# Mutating a helical minibinder against a DUF1232 domain-containing protein

The starting design is a 75-residue minibinder that lays two helices against a DUF1232 domain-containing protein from Myxococcota. All structures here are computer models, and the effects on binding are predicted from them rather than measured.

Target sequence: MTDLDDRCLDTFPEWLRSLASDATDLAGLLASPESPEATRRSLAGGLNYLFKSLDLIPDGIEDLGFLDDAFVLRVAASFAAAESPELRDQAPALARLARDAELIAELLGGDYARLKGYVRSLEKGAARGRTVDDILSDEQVRASFMHEITGWASSYTAPSFSRDAKNLIKLKSFLSAKLPA

Starting design: QEEEEEEEKEMKEFEEFFREMFKIYKKALFEYAGENGEDIEEVEEEIEREEKRDMKKFRKFIKRRIKRRRRRRRA

The binder's first helix follows the target helix running from A165 to K178, with binder M21, F22 and Y25 gathered around target F174, and binder Y32 beside target I169. Binder E38 forms a salt bridge with target K166. On the binder's second helix, E50 and D54 pair with target K170, while F58 and R65 reach a target loop containing L54 and P58.

Each round mutates the working design, meaning the best so far, and is compared with it.

## Round 1: F14H+M21Q

F14H+M21Q is flagged as a predicted gain in affinity. On the first helix, F14 has no consistent partner, whereas H14 rests against target L54. Q21 keeps the methionine's contacts with target F174 and A177 and adds a hydrogen bond to the F174 backbone, and binder F18 now meets target I61. Glutamine may suit this site by combining a similar reach with a polar tip, although the two mutations cannot be credited separately. Both are carried forward.

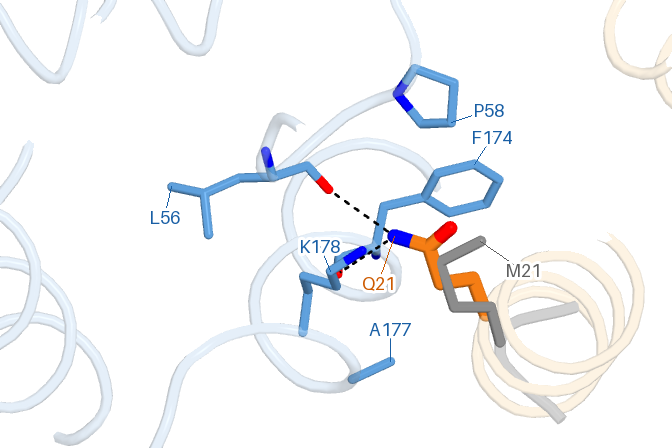
M21Q beside target L56, P58, F174, A177 and K178, with the old side chain gray, the new one orange and target residues blue. Here and below, any dashes link polar atoms that lie close in one sampled model; the description keeps to bonds found in a majority of the models.

## Round 2: D54Q+R65N

D54Q+R65N gives a much worse binder by prediction. In the working design's second helix, D54 touches target I61 and pairs with target K170, while R65 lies against target S53. The variant cannot be placed reliably, so its contacts are unknown. Losing the charge opposite K170 is one possible cause.

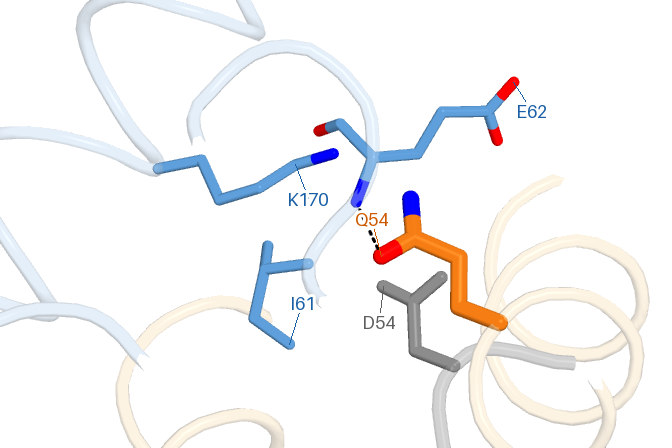
D54Q with target I61, E62 and K170.

## Round 3: A28Q+R65K

With A28Q+R65K, the binder is expected to bind less well. A28, on the first helix, only grazes target I169 and S173; Q28 presses against S173. K65 hydrogen-bonds to the backbone of target S53, but binder Y32 loses its contact with target A165. A larger residue at 28 may nudge the helices apart.

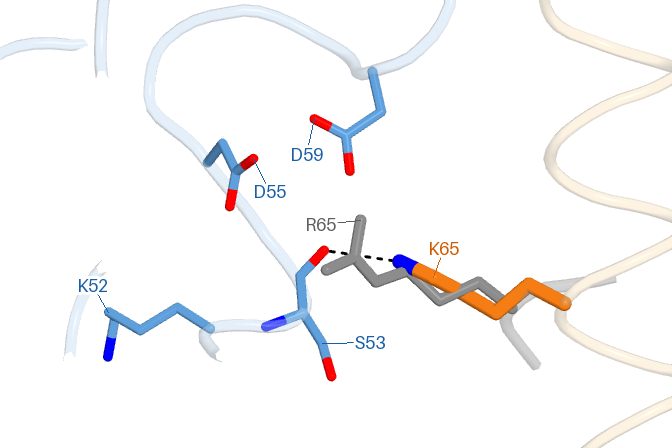
R65K near target K52, S53, D55 and D59.

## Round 4: A28K+L29A

A28K+L29A places far below the working design in predicted binding. K28 reaches target I169, and A29 still touches target K166, as the leucine does. Further along the helix, binder I24 loses target S173 and A177, and binder Q21 loses its backbone hydrogen bond. Binder E46 also ends up near the like-charged target D164. Together these changes suggest that the helix shifts.

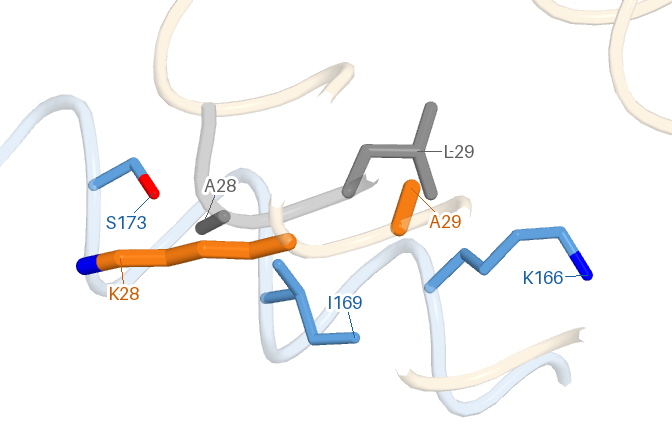
A28K+L29A facing target K166, I169 and S173.

## Round 5: Y32M+R69L

The prediction for Y32M+R69L is a large loss of affinity. Y32 covers target A165 and I169, while R69, on the second helix, has no regular partner. No dependable arrangement emerges for the variant. The ring is the likelier loss, since a flexible methionine offers less flat surface.

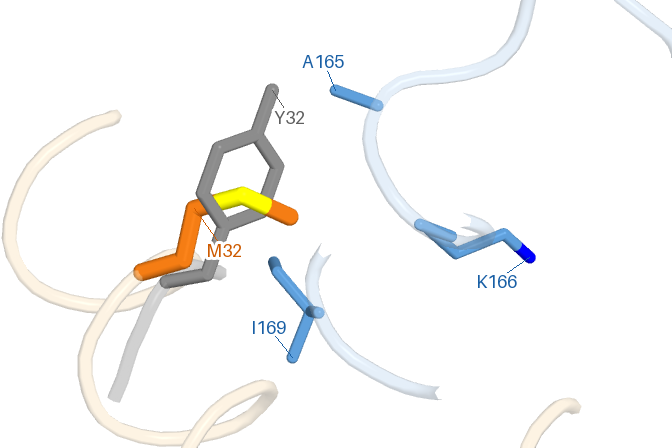
Y32M beside target A165, K166 and I169.

## Round 6: I24A+A28F+R69Y

I24A+A28F+R69Y makes a far weaker predicted binder. It trims the isoleucine lying on target S173 and A177, puts a ring one turn away at 28, and changes the unengaged R69. The modelled binding mode is uncertain, but bulk at 28 apparently cannot stand in for bulk at 24.

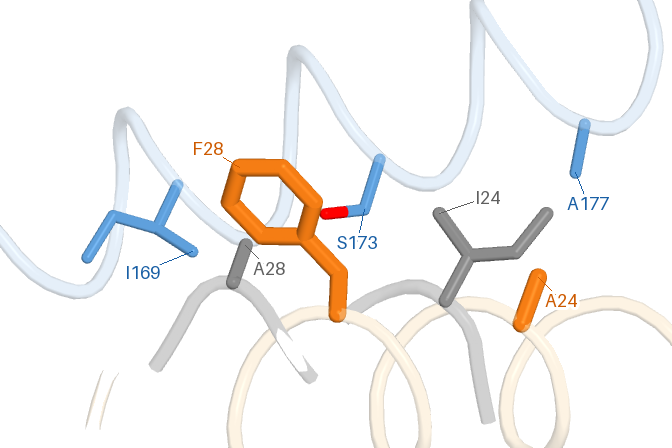
I24A+A28F with target I169, S173 and A177.

## Round 7: Y32L+E46L

With Y32L+E46L in place, modelled binding is much poorer. The mutations remove the ring over target A165 and I169 and a salt bridge from the second helix to target K166. The resulting complex is too uncertain to read. As with methionine, hydrophobicity alone may be insufficient at 32.

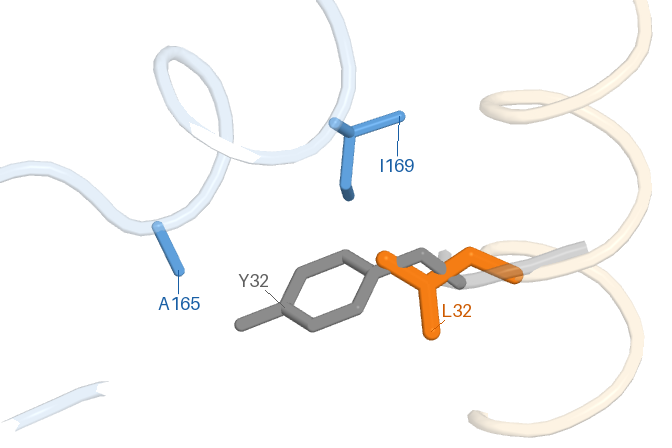
Y32L next to target A165 and I169.

## Round 8: I24N+A28Y

Computed binding for I24N+A28Y falls far short of the working design. N24 retains the isoleucine's contacts with target S173 and A177 and hydrogen-bonds to the S173 backbone. Y28 also meets S173, and binder F17 gains target P58. These contacts do not explain the drop, though crowding at 28 or asparagine's low helix propensity could contribute.

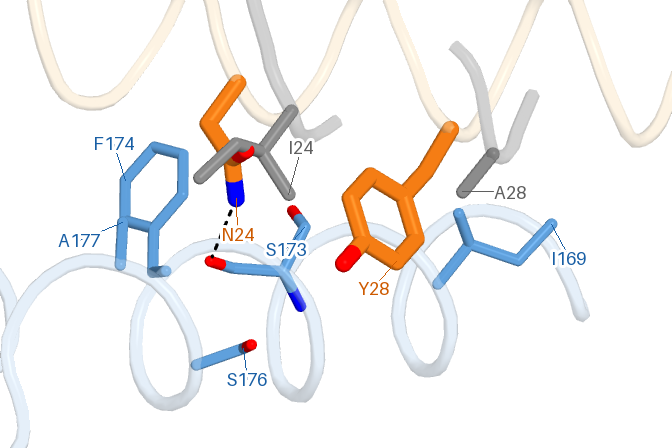
I24N+A28Y against target I169, S173, F174, S176 and A177.

## Round 9: F17T+E46I

F17T+E46I is predicted to leave affinity about the same. F17, on the first helix, only brushes target K178, and T17 settles against it. I46 gives up the salt bridge to target K166. Unless the effects cancel, neither the ring nor that bridge is essential, which points toward Y32L as the costlier mutation in round 7. The working design is unchanged.

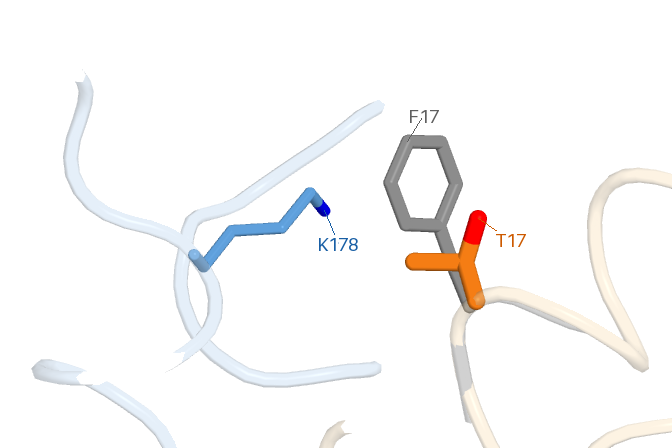
F17T beside target K178.

## Round 10: F22Y+Y25E+R69E

F22Y+Y25E+R69E yields a much poorer binder in the model. F22 contacts target F174, Y25 spans target I169, K170 and F174, and R69 is unengaged. The variant has no trustworthy placement. Replacing the central tyrosine with a carboxylate probably strips cover from a hydrophobic patch, although the other mutations may share the cost.

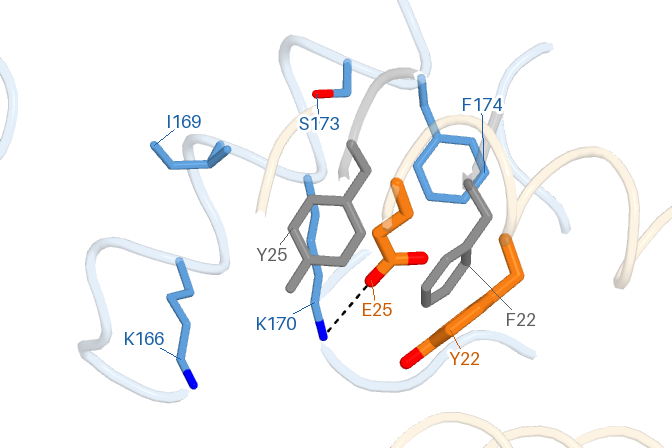
F22Y+Y25E with target K166, I169, K170, S173 and F174.

## Round 11: A28L+L29D

A binder carrying A28L+L29D is expected to bind far more weakly. A28 sits just off target I169 and S173, and L29 lies against target K166. Aspartate could in principle pair with that lysine, but the model settles on no reliable complex. Every enlargement of A28 so far accompanies a predicted loss, suggesting limited room, though none is tested alone.

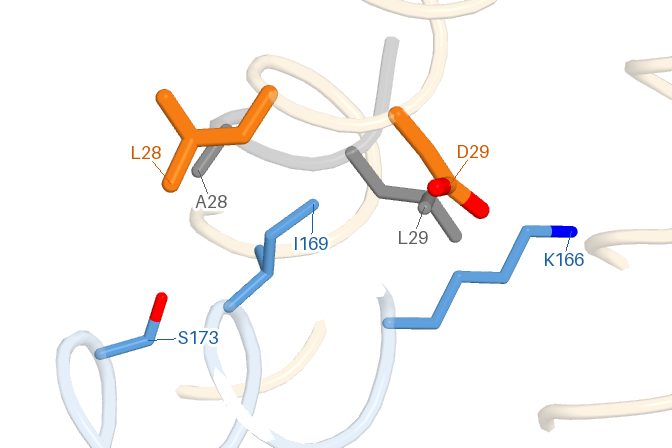
A28L+L29D near target K166, I169 and S173.

## Round 12: F17D+K57R+I66Q

F17D+K57R+I66Q ranks above the working design in predicted binding. D17 turns a glancing contact with target K178 into a salt bridge, and binder Q21 now touches K178 too. On the second helix, R57 keeps the lysine's salt bridge to target E62 and also lies against that residue. Position 66 has no lasting contact before or after. Since threonine at 17 comes with no clear gain, the charge is a plausible contributor. All three mutations are retained.

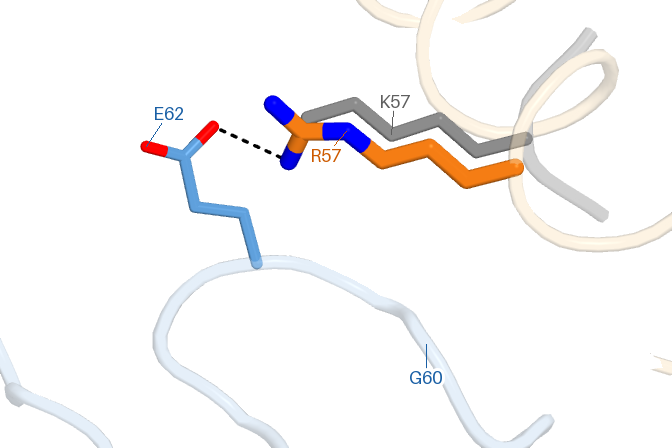
K57R with target G60 and E62.

## Round 13: Y32R+E50D

Y32R+E50D is flagged for a steep predicted drop in affinity. Y32 contacts target A165, K166 and I169; R32 keeps only I169 and brings positive charge close to K166. Binder E38 loses its salt bridge to that lysine, while binder L29 gains I169. D50 preserves the pairing with target K170, so repulsion at 32 is the more apparent explanation.

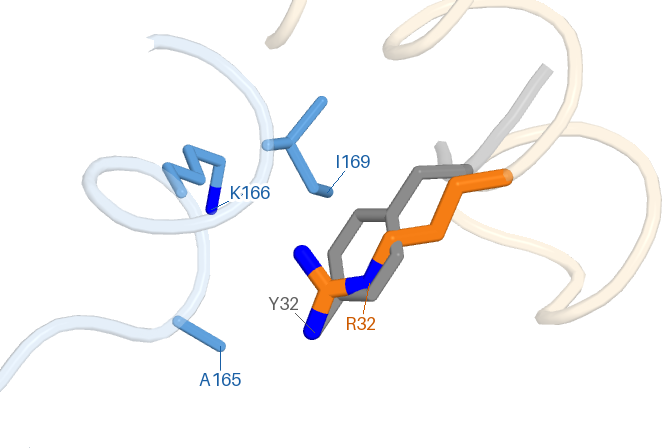
Y32R beside target A165, K166 and I169.

## Round 14: R57G+F58M

R57G+F58M produces a better predicted binder. G57 gives up the salt bridge to target E62 and only skims target D59 and G60, while M58 takes over the contact with target P58. Binder R65 gains a salt bridge to target D59, although binder F18 loses P58 and binder Q21 loses K178. Less bulk may let the second helix settle differently against the loop. Both mutations enter the working design.

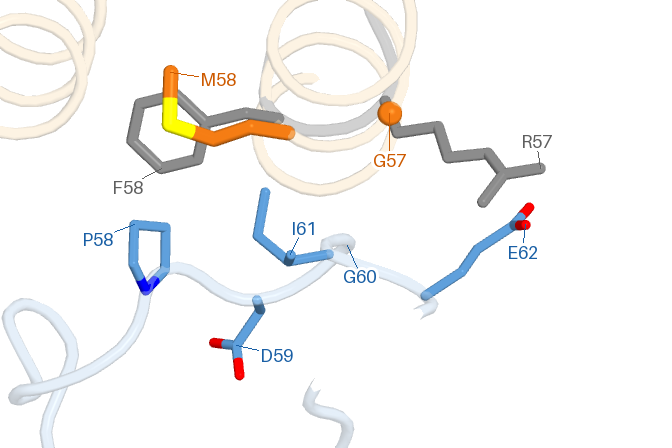
R57G+F58M along target P58, D59, G60, I61 and E62.

## Round 15: Y32W+M58R+F61Y

With Y32W+M58R+F61Y, the design is expected to bind worse. R58 keeps target P58, adds target I61 and hydrogen-bonds to the backbone of target D59. Y61 adds its own hydrogen bond to D59, which F61 simply touches. However, W32 holds target I169 but loses K166, the binder's E38 salt bridge disappears, and binder H14 and R65 leave target L54 and S53, respectively. These losses appear to outweigh the new bonds.

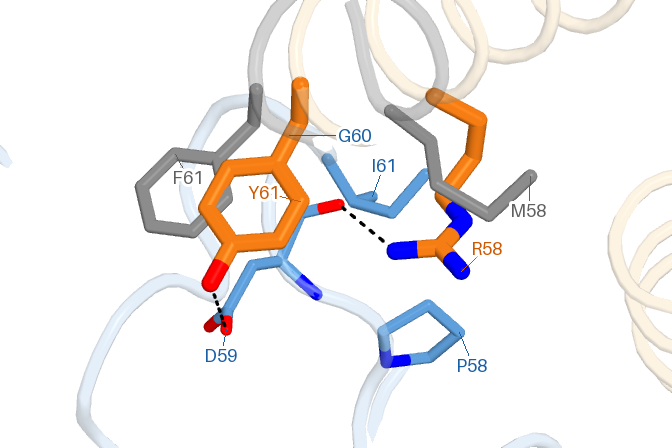
M58R+F61Y with target P58, D59, G60 and I61.

## Round 16: I24S+E46A+E50Y

I24S+E46A+E50Y lands far below the working design in computed binding. I24 rests on target S173 and A177, E46 now only grazes target K166, and E50 pairs with target K170 despite the nearby target D63. The variant's position is unresolved. Given round 9, the changes at 24 and 50 are the stronger suspects.

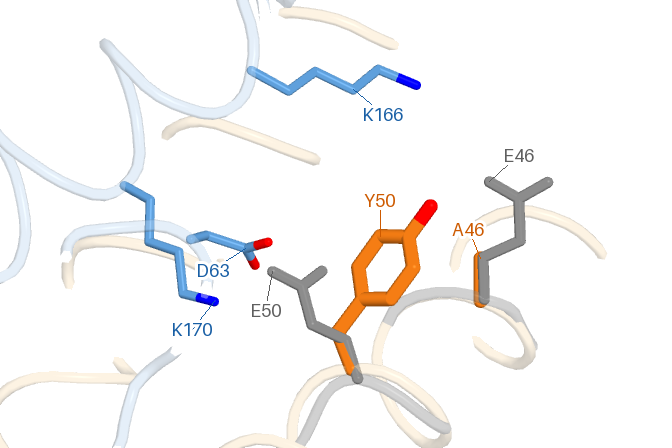
E46A+E50Y laid onto the earlier design's pose, with target D63, K166 and K170.

## Round 17: F18N+D54I+R65N

F18N+D54I+R65N carries a large predicted affinity loss. F18 bridges target I61 and F174, whereas N18 merely brushes target P58. I54 keeps I61 but cannot pair with target K170, and N65 abandons target S53 and D59. Binder M58 also loses P58. With hydrophobic cover and salt bridges removed together, the cost cannot be assigned to one mutation.

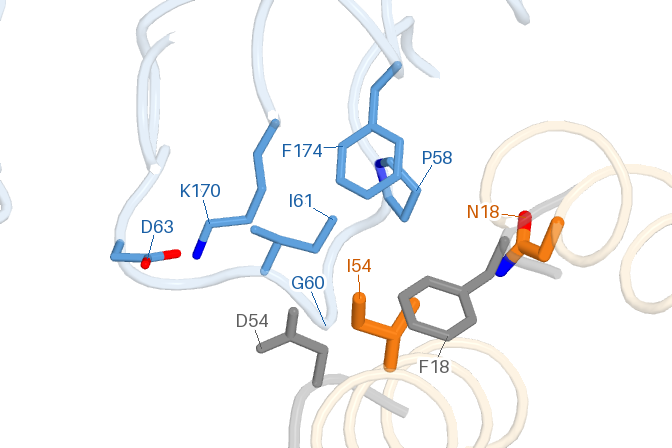
F18N+D54I among target P58, G60, I61, D63, K170 and F174.

## Round 18: M58F+F61N

M58F+F61N gives a weaker binder by prediction. The restored F58 still meets target P58, and N61 still meets target D59. Binder Q21 regains target K178, and binder R53 pairs with target E62. The contacts do not account for the decline, which could come from either mutation.

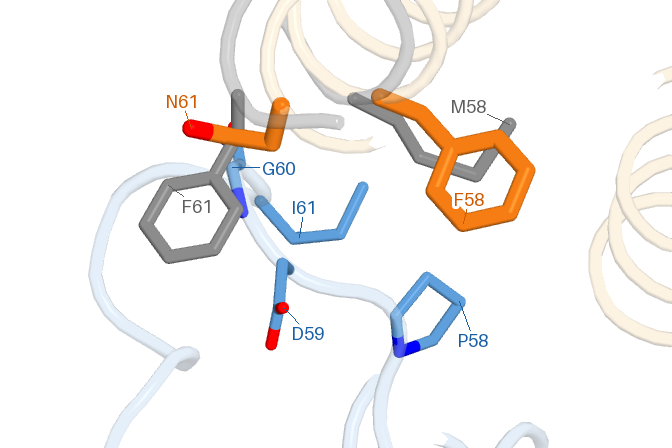
M58F+F61N beside target P58, D59, G60 and I61.

## The final design and what the target favors

The best design is that of round 14, which carries F14H+F17D+M21Q+K57G+F58M+I66Q relative to the start. It is predicted to bind far better than the starting design, and its interface is modelled with confidence.

Final design: QEEEEEEEKEMKEHEEDFREQFKIYKKALFEYAGENGEDIEEVEEEIEREEKRDMKGMRKFIKRRQKRRRRRRRA

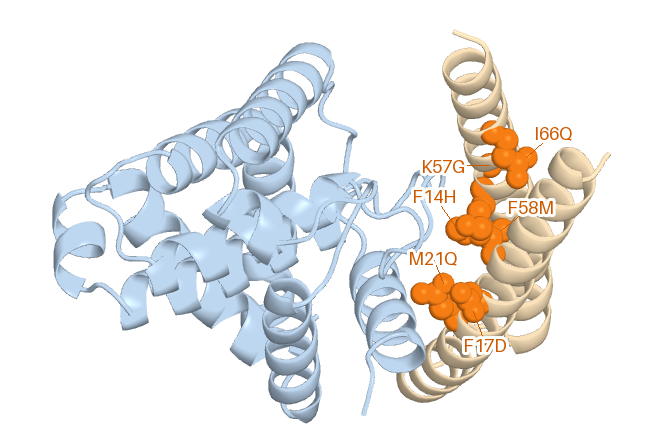
The whole final complex, with the target pale blue, the binder pale orange and side chains that differ from the start as orange spheres.

Because mutations always come in groups, the preferences at individual positions are inferences. The predictions favor a hydrophobic core, with binder F18, F22 and Y25 around target F174 and binder I24 over target S173 and A177. They favor a small alanine at binder position 28, followed by L29 and Y32 along target K166 and I169.

Around this core, they favor acids facing the target's lysines: binder D17 at K178, E38 at K166, and E50 and D54 at K170. Binder Q21 supplies a long, neutral side chain that hydrogen-bonds to the backbone of target L56 and F174. Along the target loop, the preferred combination is binder H14 on L54, M58 on P58, F61 on D59 and R65 pairing with D59, with glycine at binder position 57.

The predictions argue against enlarging binder A28, shrinking I24, replacing the aromatic core with polar residues, or removing the acids opposite target K170. Every replacement of binder Y32 also accompanies weaker predicted binding, and positive charge there looks poorly suited to target K166. Extra hydrogen bonds do not appear to repay disturbing these positions.